The surface that this binder covered had three parts: one face of a helix, a neighbouring strand, and the loops beside them. Together they formed a largely hydrophobic patch, bordered by charged side chains and backbone groups available for hydrogen bonding. The target was a methyltransferase domain-containing protein from Micrococcales, and the binder was a miniprotein of 75 residues.

Target sequence: MESIRRDRLESFVSLLKSEGRHGVLGLDCGAGMDGLQFVQSGIHFTGVDLSEESIHAARARGLEASVAGPESLPFADAAFSSIWAVDALSGLPPEQWDDVVRELGRVAEPGAPIAVVLPVPDPRGEGESRHDGFTVLRSPA

Starting binder: LRINEDDIEEGDRAYLHVRALRPGEGLLFEAEQPVTGLPPEARRAIAFALARVYRVVWARSEEEPVEVTYRPVRR

Predicted starting complex, target first:
């Protein structure tokens, strides 16, 4: 459950610190639970989510967050030294998947680590994958 | 897409190395992926997804041939 997600976030923070990366963009940040953990670890967090209610809750926690869709992020090219996007690709139709992935590549600095969860098929479930496809990507320099 | 799973065993953790199949290119990016308990179809789906990420974001042409190799991690 949450212990695996917490362990992965802690490992990602350790990676960021080992490379001198001080900030992270969080896609689909929700009410900011991951964002709070990043901030408590000394990493600057910028969050986006489509839900106004979620963004209000995240801001009430003191997080920098704004309402935005992952297919058209309100940020410049190469603005972020790392990206935490573990929820961003879940359940997307194929045409939206490409647009989100393209935006991740656009806003990431060259070589920036990008944490994602890739879908893994579950034949018995017929729906969302139950296996965890957690992956840390790096754009080529 | 070429997928090379020859070196992994049940219980391994693995790096997935994505590379273009053209002269002068080395490792383009890598990802660490646990493979324990994943059926072969799931492993191939992950490799396909990684290749698509490469083609969408970093590939120099839409028709670029790509190989994904699973490399075991020992700890």
């Amino acid at each position: 459950m949450e212990s695996i997600r917490r362990d992965r976030l802690e490992s990602f923070v350790s990676l960021l610190k080992s490379e001198g990366r001080h900030g992270v963009l969080g896609l689909d940040c929700g009410a900011g639970m991951d964002g709070l953990q990043f901030v408590q670890s000394g990493i600057h967090f910028t969050g986006v989510d489509l839900s106004e209610e979620s963004i209000h809750a995240a801001r009430a926690r003191g997080l920098e967050a704004s309402v935005a869709g992952p297919e058209s992020l309100p940020f410049a090219d190469a603005a972020f030294s790392s990206i935490w996007a573990v929820d961003a690709l879940s359940g997307l139709p194929p045409e939206q998947w490409d647009d989100v992935v393209r935006e991740l590549g656009r806003v990431a600095e060259p070589g920036a680590p990008i944490a994602v969860v890739l879908p893994v098929p579950d034949p018995r479930g017929e729906g969302e994958s139950r296996h965890d496809g957690f992956t840390v990507l790096r754009s080529p320099a | 897409l070429r997928i090379n799973e020859d070196d992994i065993e049940e219980g391994d953790r693995a790096y997935l190395h994505v590379r273009a199949l053209r002269p002068g290119e080395g490792l383009l990016f890598e990802a660490e992926q646990p493979v324990t308990g994943l059926p072969p179809e799931a492993r191939r789906a992950i490799a396909f997804a990684l290749a698509r990420v490469y083609r969408v974001v970093w590939a120099r042409s839409e028709e670029e041939p790509v190989e994904v190799t699973y490399r075991p991690v020992r700890r």

Every structure and outcome here was predicted by computation, and none was tested at the bench.

At the outset, the binder's first helix lay across target residues Trp97, Val101 and Leu118, while its third strand met the target's strand from Thr135 to Arg138. Throughout, residues numbered up to 75 belong to the binder, and higher numbers to the target. Each candidate was made from the best design so far, the incumbent, and compared with it.

## Candidate 1

Val57 to Leu, in the binder's helix, improved predicted binding. Valine had rested against target Val101 and Gly105. Leucine kept Val101 and reached Leu137 and Pro140, so its extra length probably helped it bridge the target's helix and strand. The pose shifted too: binder Arg52 gained a hydrogen bond to the Pro94 backbone, while Gln33 lost its bond to Thr135. This became the incumbent.

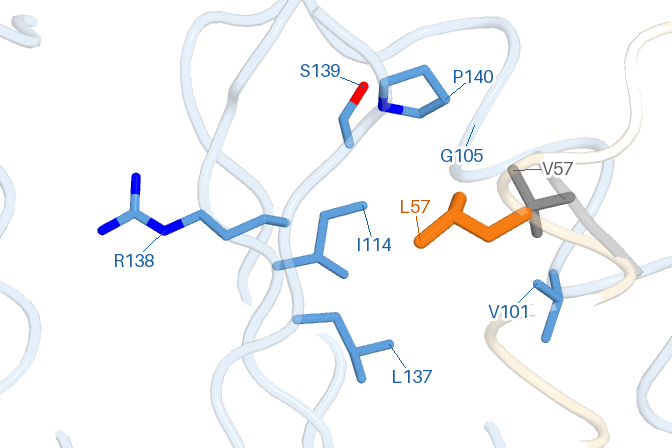
Val57 to Leu, with the old side chain gray, the new one orange, and target residues including Val101, Leu137 and Pro140 blue. In every panel, a dashed line is a polar contact in that particular model; only those that persist from model to model count as bonds in the text.

## Candidate 2

Leu50 to Ser, Arg52 to Val and Val56 to Asn together brought a large predicted loss. In the incumbent, Leu50 touched target Leu118, Arg52 formed a salt bridge with Asp98, and Val56 sat against Asp98, Val101 and Arg102. The candidate could not be placed reliably. Removing both charge and hydrophobic surface from the helix was a plausible cause, though no single change could be blamed.

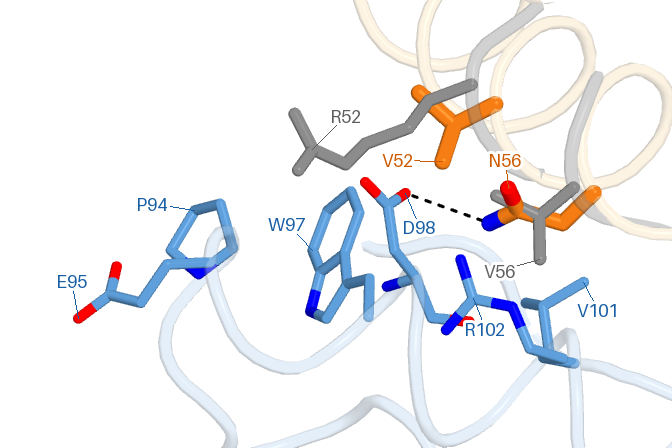
Val56 to Asn and Arg52 to Val, with target Pro94, Asp98, Val101 and Arg102.

## Candidate 3

With Leu50 to Met and Leu57 to Ile, the design ranked worse. These leucines had covered target Leu118 and the patch around Val101 and Leu137, respectively. Both replacements were still hydrophobic, which suggested a problem of shape, but there was no trustworthy pose to inspect.

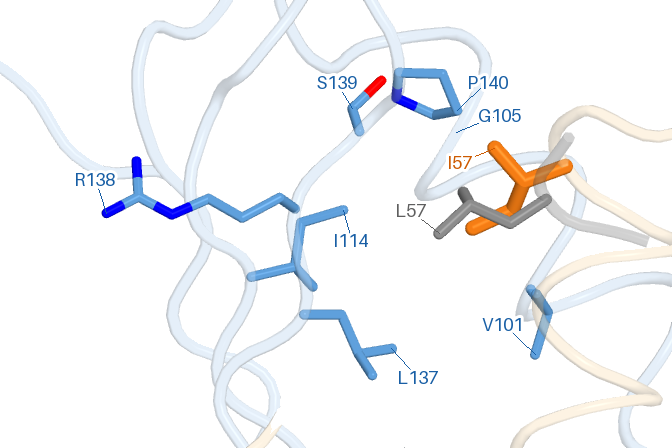
Leu57 to Ile, near target Val101, Leu137 and Pro140.

## Candidate 4

The combination of Leu38 to Ser, Ala45 to Tyr and Ala49 to Phe was disfavored by the calculation. In the binder's loop, serine only grazed target His131, where leucine had packed. On the helix, Tyr45 kept Pro121 and added Val120, while Phe49 retained alanine's partners, Trp97 and Leu118. Farther along, binder Tyr54 lost its hydrogen bond to the Arg138 backbone, so the added bulk may have disturbed the seating of the helix.

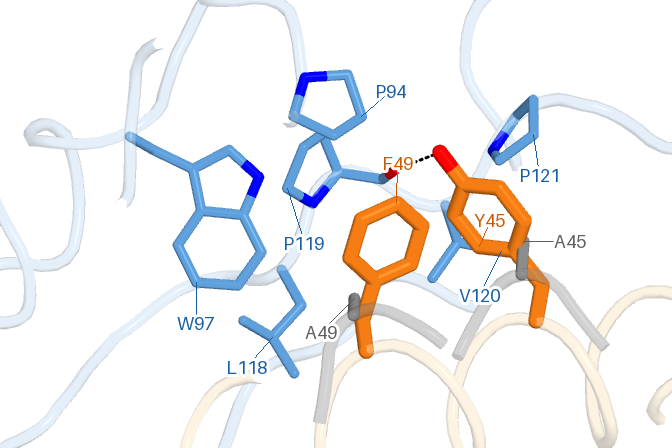
Ala49 to Phe and Ala45 to Tyr, with target Trp97, Leu118, Val120 and Pro121.

## Candidate 5

Pairing Leu38 to Met with Leu50 to Ile gave a predicted gain. The local contacts hardly explained it: Ile50 stayed on target Leu118, and Met38 left His131 to brush Asp132. The benefit may have been indirect, since binder Gln33 now hydrogen-bonded to Thr135 and the Phe134 backbone, although other contacts were lost. Both changes were carried forward.

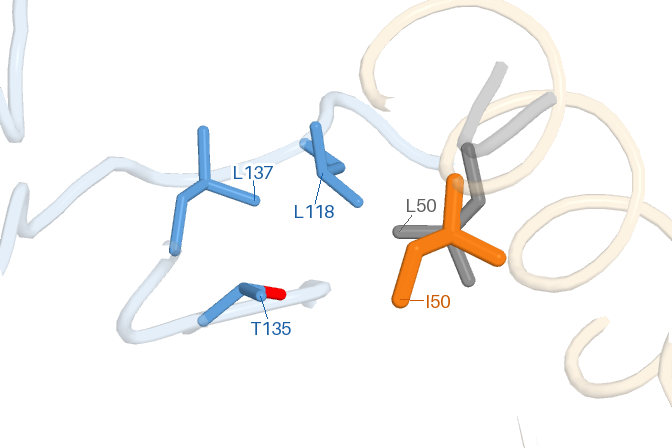
Leu50 to Ile, beside target Leu118, Thr135 and Leu137.

## Candidate 6

After Glu41 to Leu, Ala49 to Leu and Val53 to Leu, the modelled interface deteriorated sharply. Position 41 let go of target Pro123, position 49 traded Leu118 for Pro119, and position 53 lost Trp97. The binder shifted, and its strand gained backbone hydrogen bonds to Val136 and Arg138, which evidently did not compensate. Larger side chains may have crowded the middle of the interface.

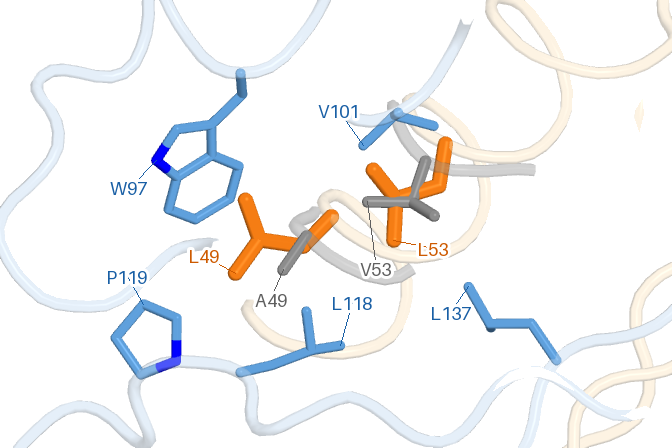
Val53 to Leu and Ala49 to Leu, with target Trp97, Val101 and Leu118.

## Candidate 7

Tyr54 to Leu greatly reduced predicted binding. Tyrosine had lain against target Leu137, which leucine scarcely reached, and binder Gln33 also stopped packing against Thr135. The long, flat aromatic side chain seemed better suited to spanning the gap to the target's strand.

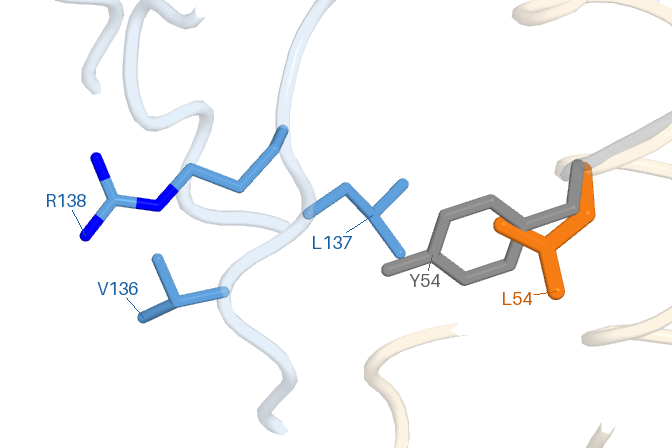
Tyr54 to Leu, alongside target Val136, Leu137 and Arg138.

## Candidate 8

A design carrying Arg52 to His, Val56 to Asn and Trp58 to Tyr ranked far worse. It yielded no dependable pose. Previously, Arg52 had engaged target Pro94 and Asp98, Val56 the same target helix, and Trp58 both Pro140 and the Arg138 backbone. Histidine, shorter and mostly neutral, would be unlikely to preserve the salt bridge. As in candidate 2, however, the individual effects could not be separated.

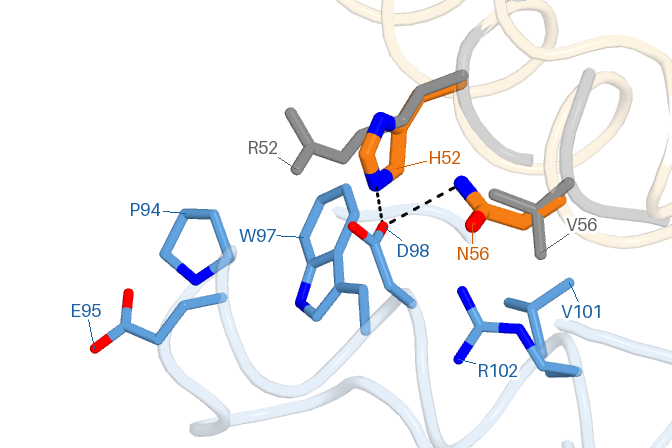
Arg52 to His and Val56 to Asn, with target Pro94, Asp98 and Val101.

## Candidate 9

Ile46 to Arg was strongly disfavored. Isoleucine had touched target Val120 and Gly133. Arginine gave up Val120 and made hydrogen bonds to Thr135 and the backbones of Gly133 and Phe134. Meanwhile, binder Gln33 lost its own bond to Phe134, and Ile50 came off Leu118. The new bonds probably could not repay the lost packing and the cost of partly burying a charge.

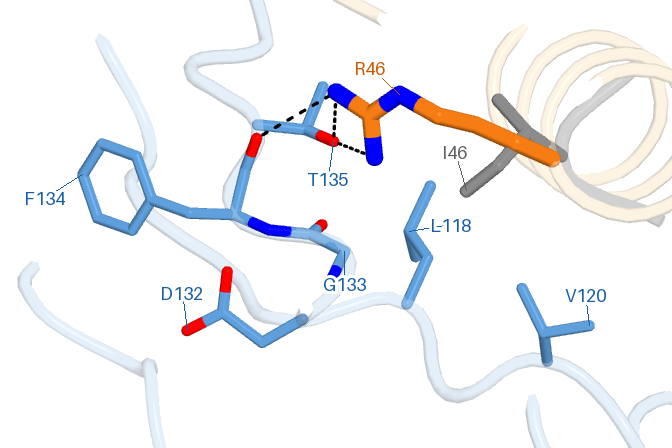
Ile46 to Arg, among target Val120, Gly133, Phe134 and Thr135.

## Candidate 10

Leu57 to Ala produced a predicted loss. The lone methyl group still met target Val101 but no longer Leu137 or Pro140. The binder moved, and despite new contacts elsewhere, Arg52 lost its bond to the Pro94 backbone. This fitted the idea that position 57 needed reach.

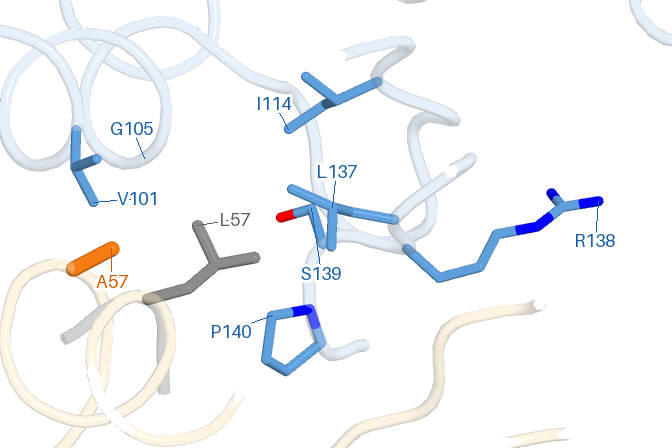
Leu57 to Ala, with target Val101, Leu137 and Pro140.

## Candidate 11

Ala20 to Val, in the binder's second strand, ranked better. Neither residue made lasting contact with the target. Elsewhere, binder Ala45 regained Pro121, and Trp97 was touched by Arg52 in place of Val53. Valine generally suits strands and may have supported the fold, but the contacts gave no clear explanation. Val20 joined the incumbent.

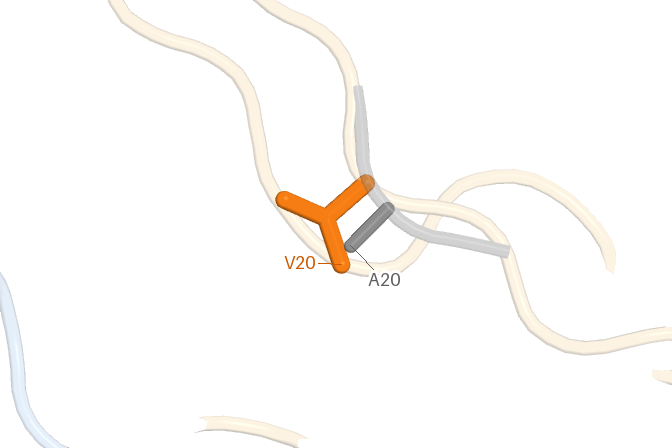
Ala20 to Val, with no target residue near enough to be drawn.

## Candidate 12

Met38 to His left predicted binding essentially unchanged. Methionine had by now settled against target His131. Histidine kept that contact and added a hydrogen bond to the Asp132 backbone, while binder Arg52 slipped off Trp97. A bond between loops, in competition with water, may have been worth little. Met38 stayed.

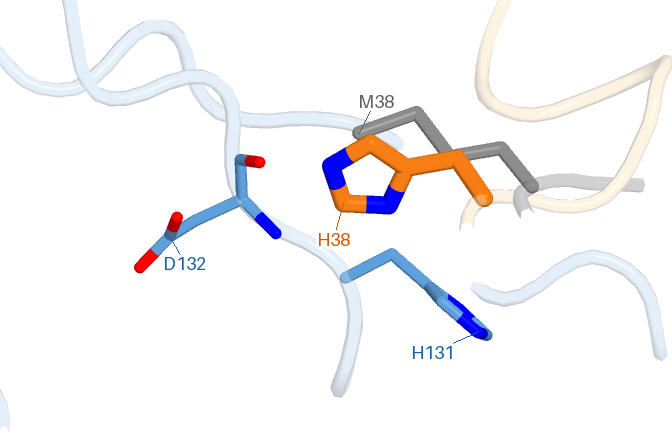
Met38 to His, next to target His131 and Asp132.

## Candidate 13

Leu57 to Ile, this time alone, caused a large predicted loss. Like the original valine, isoleucine touched target Val101 and Gly105 and missed Leu137 and Pro140. Binder Trp58 also lost its bond to the Arg138 backbone. Leucine and isoleucine are isomers, so the likely issue was branching close to the backbone, a feature isoleucine shares with valine.

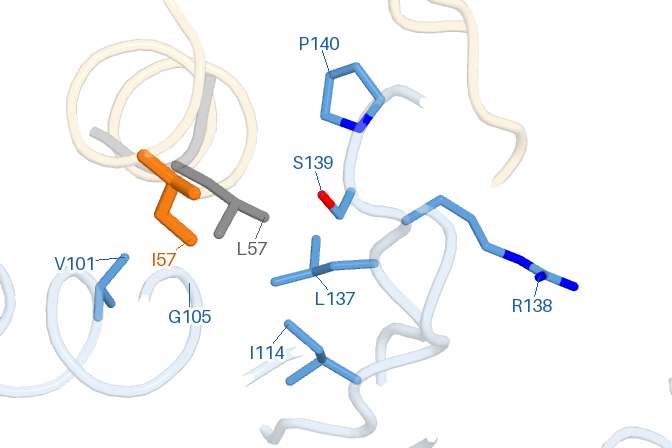
Leu57 to Ile, with target Val101, Gly105, Leu137 and Pro140.

## Candidate 14

With Glu5 to Ile, Ile46 to Phe and Trp58 to Tyr, the modelled interface improved. Phe46 retained target Val120 and Gly133 and extended onto Leu118 and Thr135. Tyr58 preserved tryptophan's bond to the Arg138 backbone and its contact with Pro140, though not Ser139. Position 5 had no stable target partner before or after. Broader packing by Phe46 was an attractive explanation, but the credit belonged to the set, and all three changes were kept.

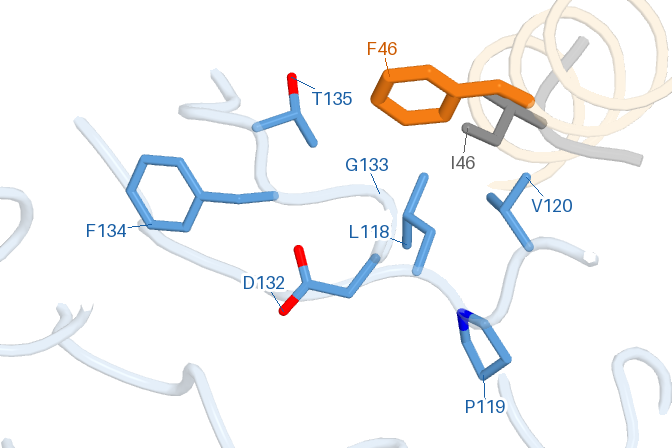
Ile46 to Phe, among target Leu118, Val120, Gly133 and Thr135.

## Candidate 15

Val53 to Asp reduced predicted binding severely. Valine had sat among target Trp97, Val101, Leu118 and Leu137, and with aspartate no reliable arrangement emerged. A carboxylate there would presumably have had to shed its water without finding an opposite charge.

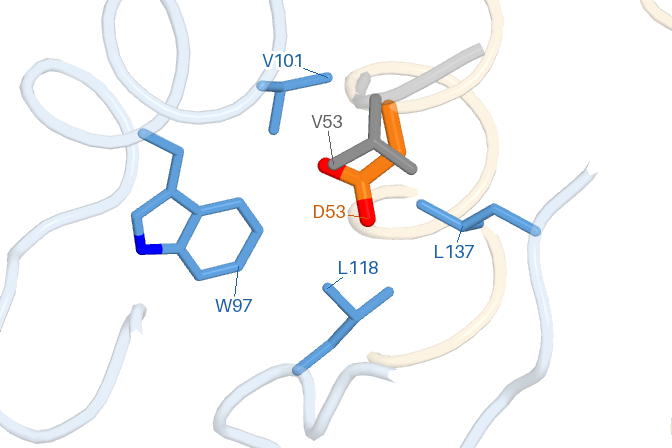
Val53 to Asp, laid onto the earlier design's pose, with target Trp97, Val101, Leu118 and Leu137.

## Candidate 16

Leu57 to Val, a return to the starting residue, ranked worse. Leucine had spanned target Val101 and Leu137, whereas valine touched only Pro140, and binder Tyr54 lost a hydrogen bond to the Arg138 backbone. The preference for leucine thus held in an altered background, again plausibly through reach.

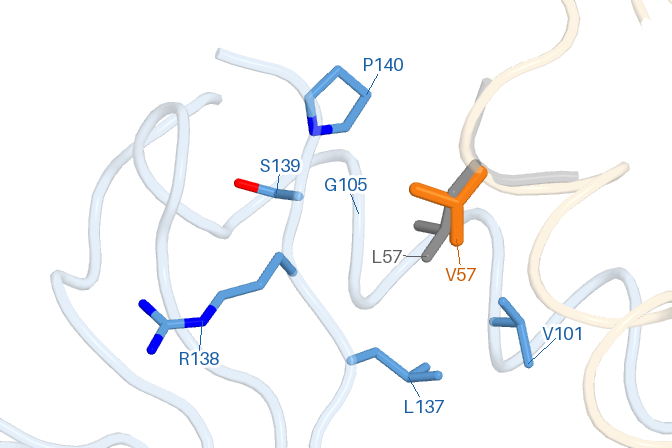
Leu57 to Val, near target Val101, Leu137 and Pro140.

## Candidate 17

Phe46 to Val was disfavored by the calculation. The ring had covered target Leu118, Val120, Gly133 and Thr135, while valine merely skimmed Leu118 and Val120. Binder Ile50 regained Leu118, apparently too little to make up the difference. This supported a role for hydrophobic bulk at position 46.

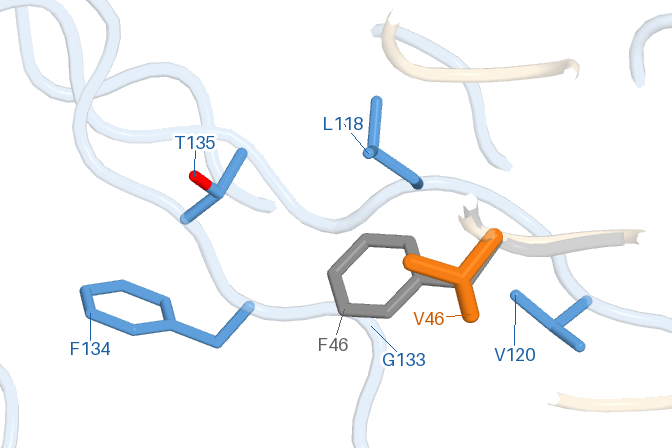
Phe46 to Val, with target Leu118, Val120, Gly133 and Thr135.

## What the predictions favored

The best design overall was candidate 14, which ranked far better than the start and had a confidently predicted interface. It carried Glu5 to Ile, Ala20 to Val, Leu38 to Met, Ile46 to Phe, Leu50 to Ile, Val57 to Leu and Trp58 to Tyr.

Final binder: LRINIDDIEEGDRAYLHVRVLRPGEGLLFEAEQPVTGMPPEARRAFAFAIARVYRVLYARSEEEPVEVTYRPVRR

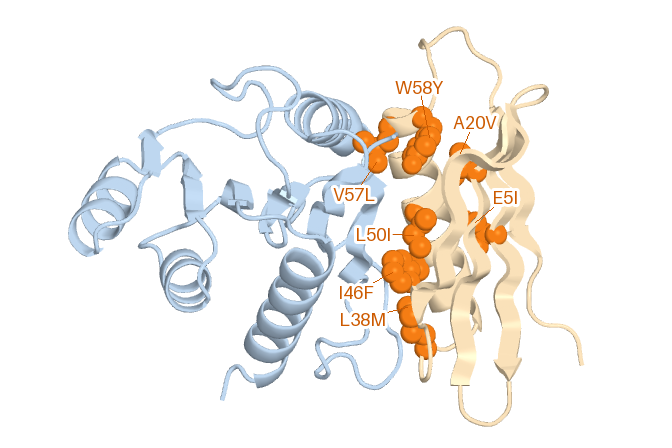
The whole final complex, with the target pale blue, the binder pale orange, and side chains that differ from the start as orange spheres.

So what did this target want? The predictions favored a binder helix with a closely fitted hydrophobic face: a broad aromatic ring at 46 against target Leu118 and Val120, a compact nonpolar residue at 53 in the centre, and leucine at 57 bridging Val101 and Leu137. Tyrosine was preferred at 54 beside the target's strand, and at 58 either tyrosine or tryptophan could bond to the Arg138 backbone.

Around that core, the best design kept Gln33 bonded to target Thr135, a small Ala49, Arg52 paired with Asp98, and Val56 on the target's helix, although none of these was varied alone. The calculations argued against charge at 46 or 53, smaller aliphatic residues at 46 or 54, and short or beta-branched ones at 57. Extra hydrogen bonds did not guarantee a predicted gain, particularly when hydrophobic packing was lost in exchange.